# Fitting a minibinder to a MoaD/ThiS family protein

A methionine sits at the very end of the target chain, just past two glycines: a greasy side chain on a flexible tether. The target is a MoaD/ThiS family protein from Desulfuromonadales, and the site includes both this tail and a patch of β-sheet edged with charged residues.

Target sequence: MRVNVRCFGTLEKFQKGTKPWEMPLGATVNEITQIMGVKPDEVKIAFVNHREVPLNTLLHEGDEVGLSPKTGGM

Starting binder, 89 residues: SNDSPEELGRKLVRLREAMKEFFKMYLDIREWTGKPPKEVLDITIRSFEDLLPEDDPNQRFGNFLRGLLRSASDEEIDRIAKERYKELQ

Computed backbone of the complex, before any changes:
Amino acid sequence: MRVNVRCFGTLEKFQKGTKPWEMPLGATVNEITQIMGVKPDEVKIAFVNHREVPLNTLLHEGDEVGLSPKTGGM
Amino acid sequence: SNDSPEELGRKLVRLREAMKEFFKMYLDIREWTGKPPKEVLDITIRSFEDLLPEDDPNQRFGNFLRGLLRSASDEEIDRIAKERYKELQ
């Protein structure tokens, strides 16, 4: 499964350009953050297809994922 | 203030950087989501909800942002965010 991830604020260090991430089929937002090396407690707000969602939301092929940090640019 | 001039200077630098990072994240989310400015401002405030006291003495920046969320138009929010980010470079 391929998903596009946009990281905001302090999470930008995990951003790998604009390339899609290869993820296990049926992965959740929480699971892809672990694969990226992001801790779940570092994410305050998650988006899927530009809509705010819970971190346990299931992902599908081609989803646009956004990750916003717990403390912003601090 | 009990701070030395040097300590106050360091706190103001950290506050300035926090303000710059706030408006950068606002603009980035605004561009990526296409959501209305007021909605994006609310989202961005929630990410910065726990601003450190050292970075926002007397809650001045937090109170300013909450005032914008409460009373500013979408056009004002976008204008302020762009101007403040540019000024803080």
């Amino acid at each position: 499964m391929r998903v596009n991830v946009r990281c905001f604020g302090t999470l930008e260090k995990f951003q790998k350009g604009t390339k899609p991430w290869e993820m296990p089929l049926g992965a959740t937002v929480n699971e892809i953050t672990q694969i990226m090396g992001v801790k779940p407690d570092e994410v305050k707000i998650a988006f899927v297809n530009h809509r705010e969602v819970p971190l346990n939301t299931l992902l599908h092929e081609g989803d646009e994922v956004g990750l916003s940090p717990k403390t912003g640019g601090m | 203030s009990n701070d030395s001039p040097e300590e106050l200077g360091r706190k103001l630098v950290r506050l300035r950087e926090a303000m710059k990072e706030f408006f950068k994240m606002y603009l980035d989310i605004r561009e990526w989501t296409g959501k209305p400015p007021k909605e994006v401002l609310d989202i961005t405030i929630r990410s910065f909800e726990d601003l450190l006291p050292e970075d926002d003495p007397n809650q001045r920046f937090g109170n300013f942002l909450r005032g914008l969320l409460r009373s500013a138009s979408d056009e004002e929010i976008d204008r302020i965010a762009k101007e403040r980010y540019k000024e803080l470079q």

Every structure and binding effect here is a computed prediction, presumably a sensible guess, and none has been measured.

At the start, binder helices 1 and 2 lie across the sheet, with Trp32 against target residues including Arg6, Phe8, Phe47 and His50. Each variant is built on the best design so far, the baseline, and its swaps carry forward only if it ranks higher.

## The helices across the sheet

Problem: Binder Met25 rests on target Phe8 and Pro69, while binder Lys35 hydrogen-bonds to the backbone of target His50. What does M25F/K35M do?

Solution: The variant ranks lower. Phe25 adds target Ser68, and Met35 trades the hydrogen bond for contact with target Phe47. Either the lost bond or the bulkier ring could be responsible.

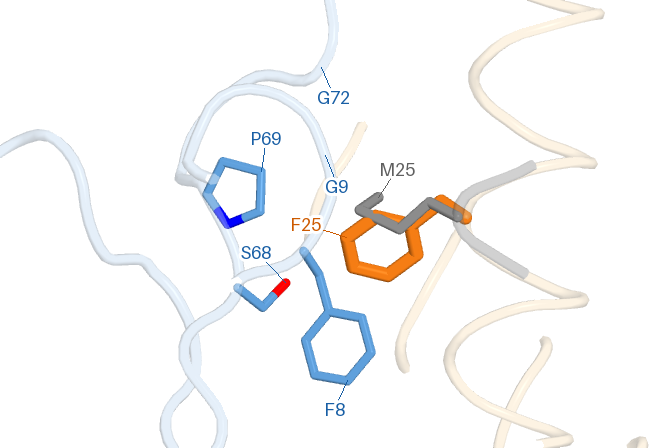
M25F, with the old side chain gray, the new one orange, and target residues including Phe8, Ser68 and Pro69 blue. Throughout, dashed lines are the polar contacts of just the one model drawn; the description keeps to bonds found in a majority of the models.

Problem: Binder Phe48 lies against target Gly72. How does F48Y fare?

Solution: The ranking holds about level. Tyr48 touches target Thr71 instead, so there seems to be room for a hydroxyl but little reward.

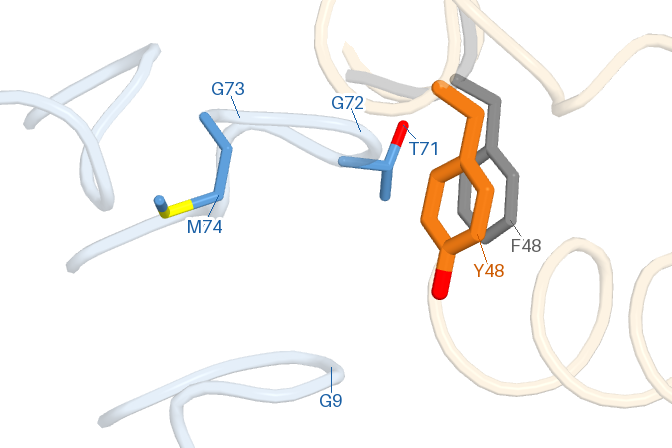
F48Y beside the target tail, Thr71 to Met74.

Problem: Binder Lys24 and Asp28 form salt bridges with target Glu12 and Arg6, respectively. Asp28 also touches target Phe8 and sits near the like charge of Glu12. What about K24H/D28N?

Solution: It is computed to be roughly neutral. Both new residues hydrogen-bond to Glu12, and relief from repulsion may offset the lost bridges.

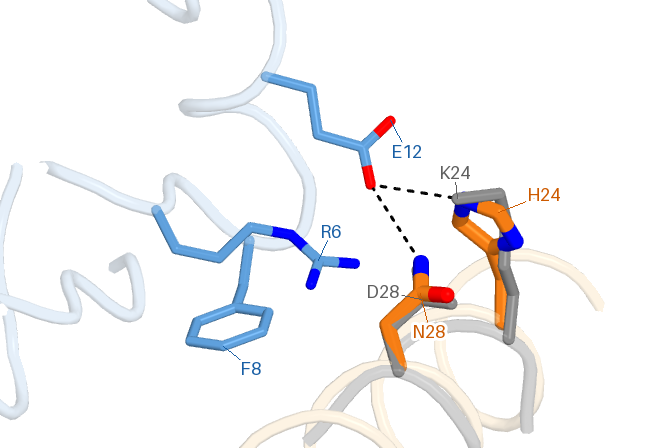
K24H/D28N with target Arg6, Phe8 and Glu12.

Problem: Binder Arg46 meets target Lys44 and Ile45 and forms a salt bridge with target Glu52. What follows from R46Y?

Solution: The swap is computed to be unfavorable. Tyrosine still meets Lys44 and Ile45, but the salt bridge goes, as does binder Lys35's bond to target His50. The missing charge is a likely cause.

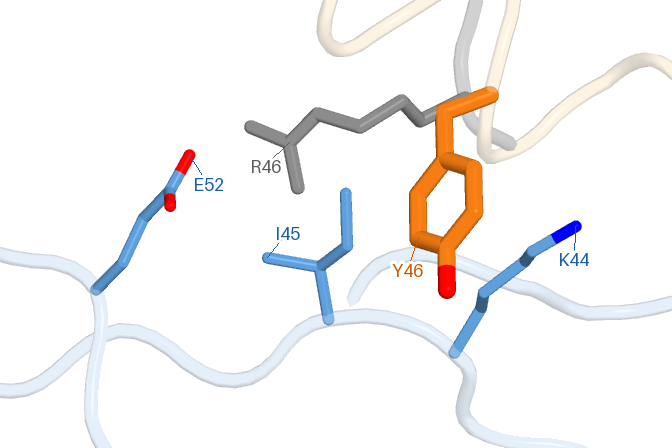
R46Y with target Lys44, Ile45 and Glu52.

## The loop after helix 2 and the adjoining helices

Problem: Binder loop residue Leu51 has no lasting contact with the target. Where does L51E land?

Solution: It ranks higher and becomes the baseline. Glu51 only grazes target Met74, but binder Phe22 now touches that methionine, and binder Leu52 and Asn58 engage target Gly73. A glutamate's preference for water may rearrange the loop to suit the tail.

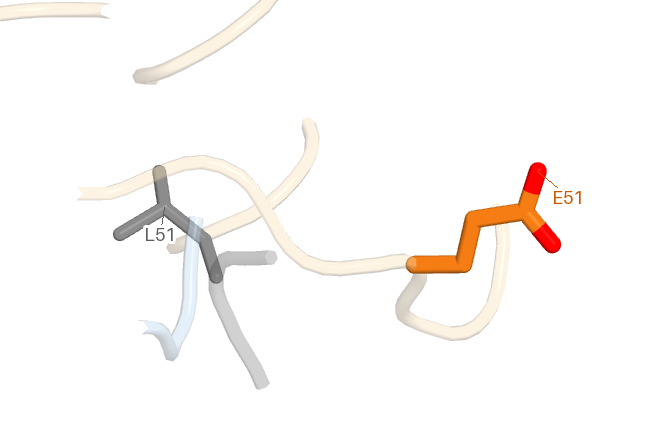
L51E, with the old binder laid onto the new pose and no target residue near enough to draw.

Problem: Binder Met25 now touches target Pro69, and binder Ile43 touches target Phe47. What comes of M25L/I43V?

Solution: The rank hardly moves. Both contacts persist, with Leu25 adding target Phe8 and Val43 adding target Ile45. This hydrophobic patch appears to accept similar aliphatic shapes.

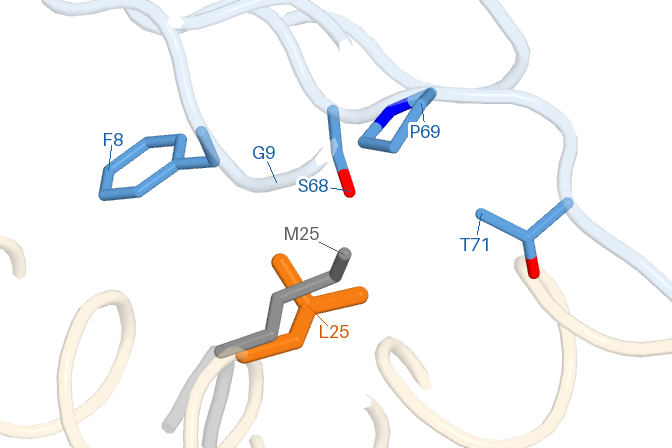
M25L with target Phe8, Ser68 and Pro69.

Problem: Binder Ser47 hydrogen-bonds to target Ser68 and the backbones of Pro69 and Thr71. How does S47I compare?

Solution: The two rank about equally. Isoleucine leans on target Ile45 and Ser68, and binder Glu49 pairs with target Lys44, perhaps compensating for the lost hydrogen bonds and tail contacts.

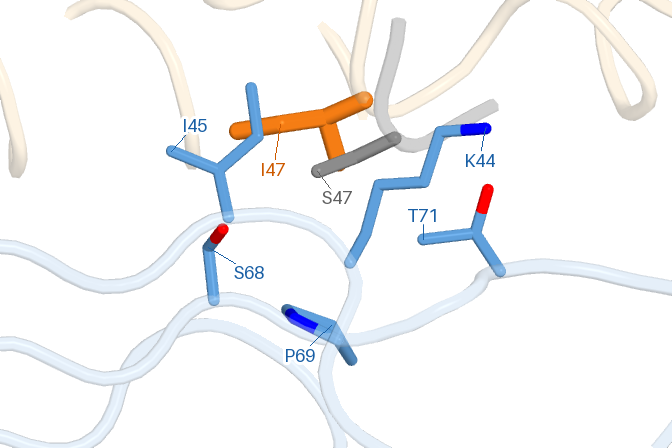
S47I with target Ile45, Ser68 and Pro69.

Problem: Binder Phe48 now contacts target Thr71 and Met74, and binder Phe61 also contacts Met74. What happens with F48V/F61Y?

Solution: This pair ranks lower. Val48 only brushes target Pro69 and Thr71, and Tyr61 has no stable partner on the target. Poorer packing around Met74 is plausible, though neither swap is isolated.

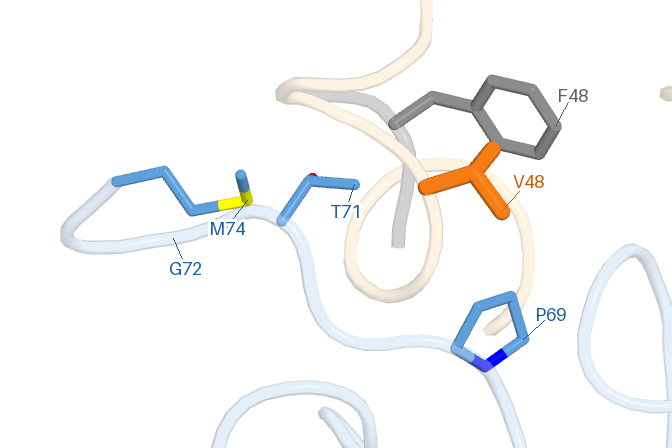
F48V with target Pro69, Thr71 and Met74.

Problem: Binder Val13, in helix 1, makes no consistent target contact. Does V13I matter?

Solution: The computed effect is negligible. Ile13 does not engage the target either, which probably explains why.

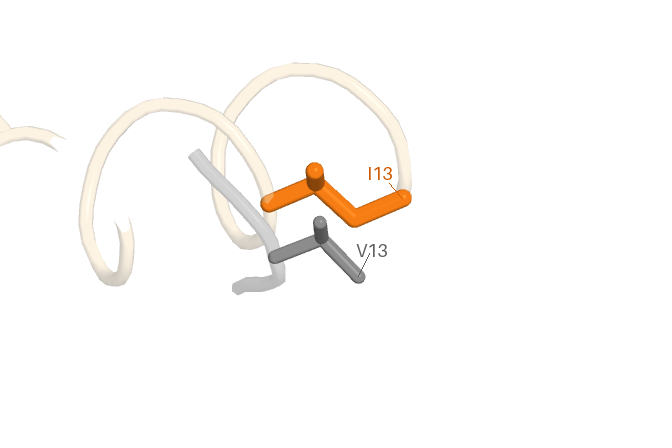
V13I, with no target residue close enough to show.

Problem: Binder Ser47 still bonds to target Ser68, Pro69 and Thr71. What does S47F bring?

Solution: It is computed to be strongly unfavorable. The ring presses on the target's Ile45, Phe47 and Ser68, and serine's bonds vanish. Isoleucine lost those bonds without dropping in rank, so the ring's bulk is the likelier trouble.

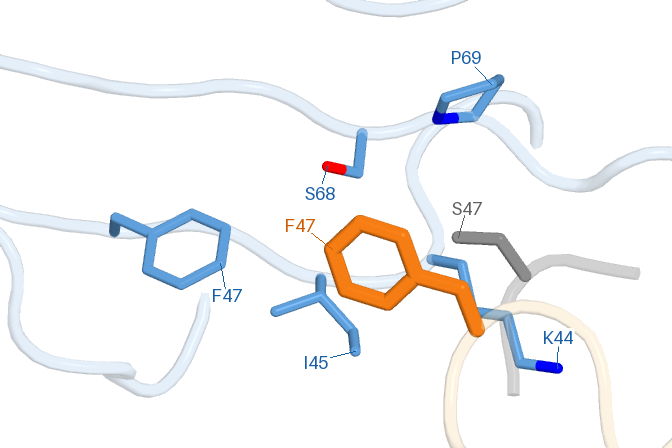
S47F with the target's Ile45, Phe47 and Ser68.

## Around the target's tail

Problem: In binder helix 3, Asn58 hydrogen-bonds to the backbone of target Gly73, and Leu65 touches target Met74. How does N58T/L65I rank?

Solution: It falls below the baseline. Neither new residue keeps hold of the target, suggesting that one or both β-branched side chains fit the tail poorly.

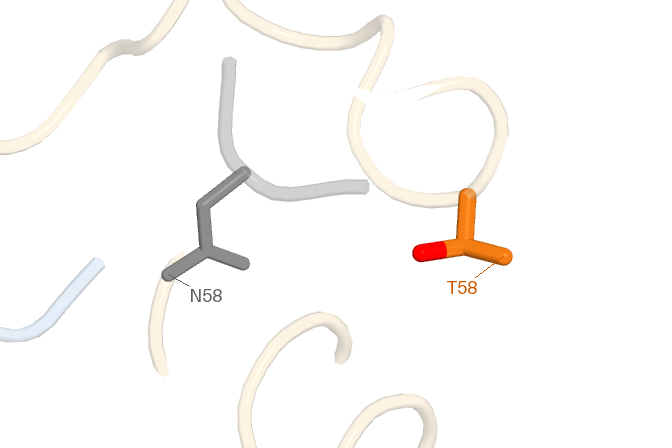
N58T, with the old binder laid onto the new pose and no target residue in drawing range.

Problem: Binder Pro57 has no regular target contact, while its neighbor Asn58 bonds to target Gly73. What about P57L/N58L?

Solution: The pair is computed to be favorable and joins L51E in the baseline. Leu57 stays off the target, and Leu58 only skims Gly73 and Met74. However, binder Asp50 gains a salt bridge with target Lys44, and binder Pro53 meets Met74. The benefit may be indirect, with the altered start of helix 3 repositioning the loop.

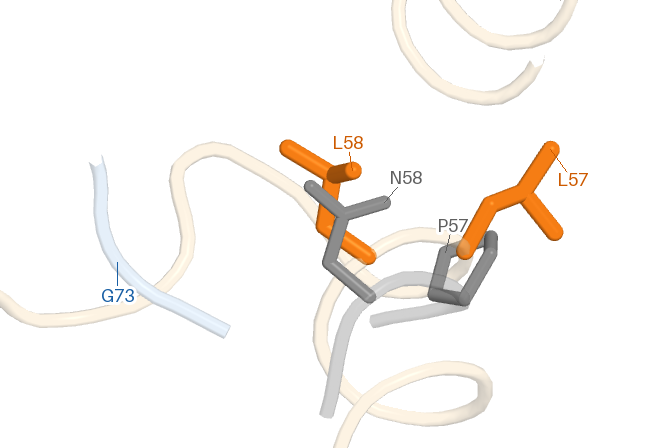
P57L/N58L near target Gly73.

Problem: Binder Phe22 sits against target Met74. What is the effect of F22L?

Solution: The variant ranks lower. Leu22 still touches Met74, so the contacts alone do not explain the drop. The broader ring may cradle methionine better, or support the binder's core.

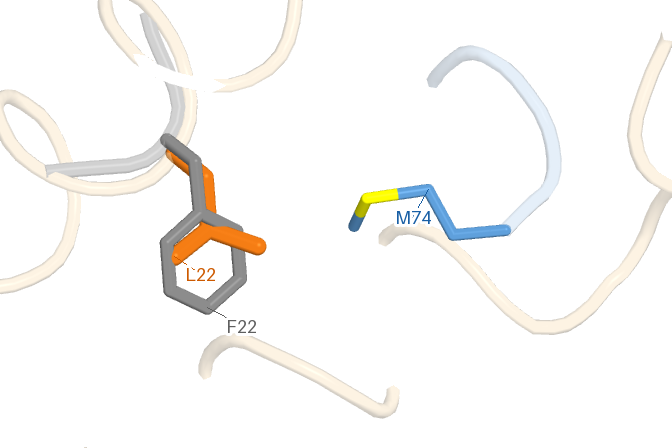
F22L beside target Met74.

Problem: Binder Pro53 also rests on target Met74. How does P53G turn out?

Solution: It is computed to be unfavorable. Gly53 loses Met74, as do binder Phe22 and Phe48, while binder Glu51 picks up target Thr71 and Gly72. Proline's rigidity probably helps shape the methionine's pocket.

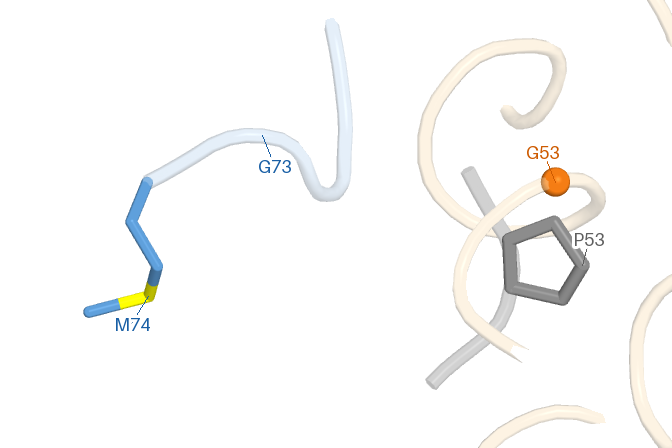
P53G with target Gly73 and Met74.

## The scaffold, the tail and the charged rim

Problem: Neither Val13 nor Arg84 of the binder is in sustained contact with the target. Where does V13I/R84M rank?

Solution: Lower than the baseline, for no reason the contacts reveal, as both positions remain off the target. V13I alone was neutral on an earlier baseline, so suspicion falls on R84M, perhaps acting through the binder's fold.

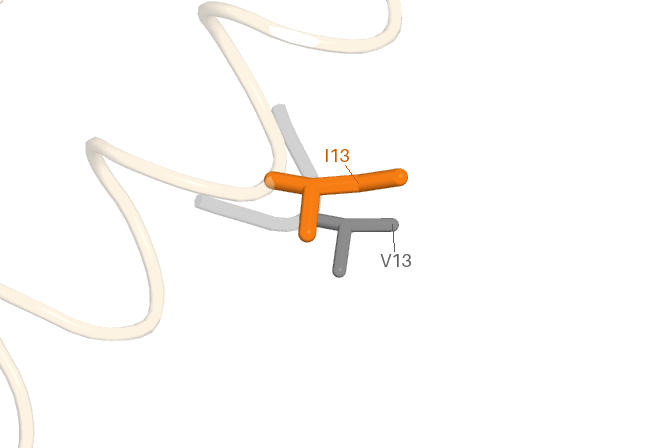
V13I, with no target residue nearby to draw.

Problem: Binder Phe22 and Phe48 both touch target Met74, and Phe48 also meets target Thr71. What does F22L/F48W do?

Solution: The combination is computed to be unfavorable. Trp48 makes backbone hydrogen bonds along target Thr71 to Gly73, but both swapped positions lose Met74, as do binder Pro53, Phe61 and Arg66. The tail seems displaced, though F22L already ranks lower alone, leaving tryptophan's share uncertain.

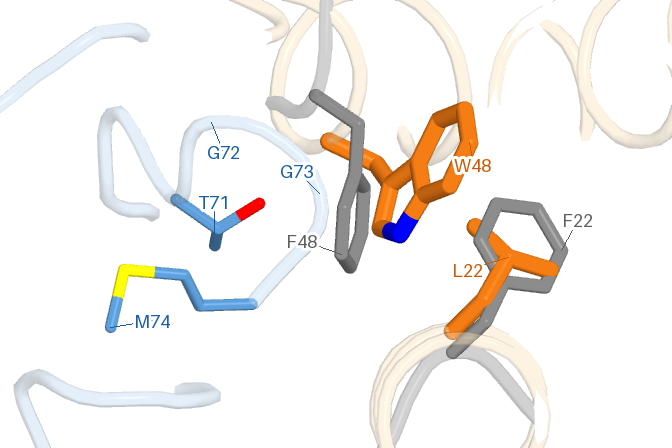
F22L/F48W along target Thr71 to Met74.

Problem: Binder Arg46 forms a salt bridge with target Glu52, and binder Asp50 forms one with target Lys44. How does R46K/D50Q fare?

Solution: It ranks far lower. Lys46 scarcely reaches target Lys44 and Ile45, while Gln50 turns to target Thr71 and Gly72. Losing both bridges is the likely cause, although the two swaps cannot be separated.

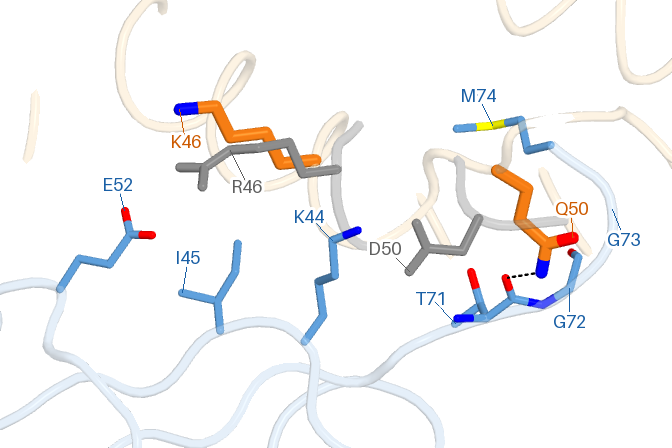
R46K/D50Q with target Lys44, Ile45, Glu52 and the tail.

## What this target wants

The best design is L51E/P57L/N58L, which ranks far higher than the start and has a confidently predicted interface.

Final sequence: SNDSPEELGRKLVRLREAMKEFFKMYLDIREWTGKPPKEVLDITIRSFEDELPEDDLLQRFGNFLRGLLRSASDEEIDRIAKERYKELQ

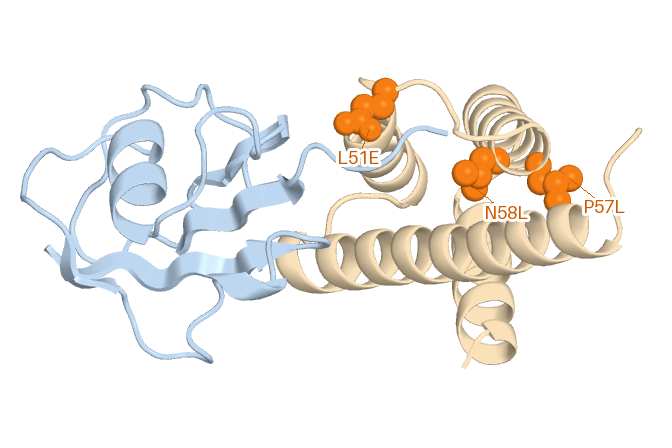
The final complex, with the target pale blue, the binder pale orange and the side chains changed by L51E/P57L/N58L as orange spheres.

The predictions favor a pocket around target Met74, lined by binder Phe22, Phe48, Pro53 and Phe61, with binder Arg66 bonding to the methionine's backbone. Glutamate at binder position 51 and the leucine pair at 57 and 58 seem to support this arrangement while making little contact themselves.

On the sheet, binder Trp32 has the broadest modelled contact, although no variant tests it. Aliphatic side chains suit binder positions 25 and 43, and position 47 accepts serine or isoleucine. At the rim, the predictions favor binder Arg46 opposite target Glu52, and acidic binder residues at 49 and 50 opposite target Lys44. Binder positions 24 and 28 tolerate a joint change to neutral hydrogen-bonding residues.

They disfavor a bulky ring at binder position 47, leucine at 22, glycine at 53, and swaps that give up the salt bridge to target Glu52.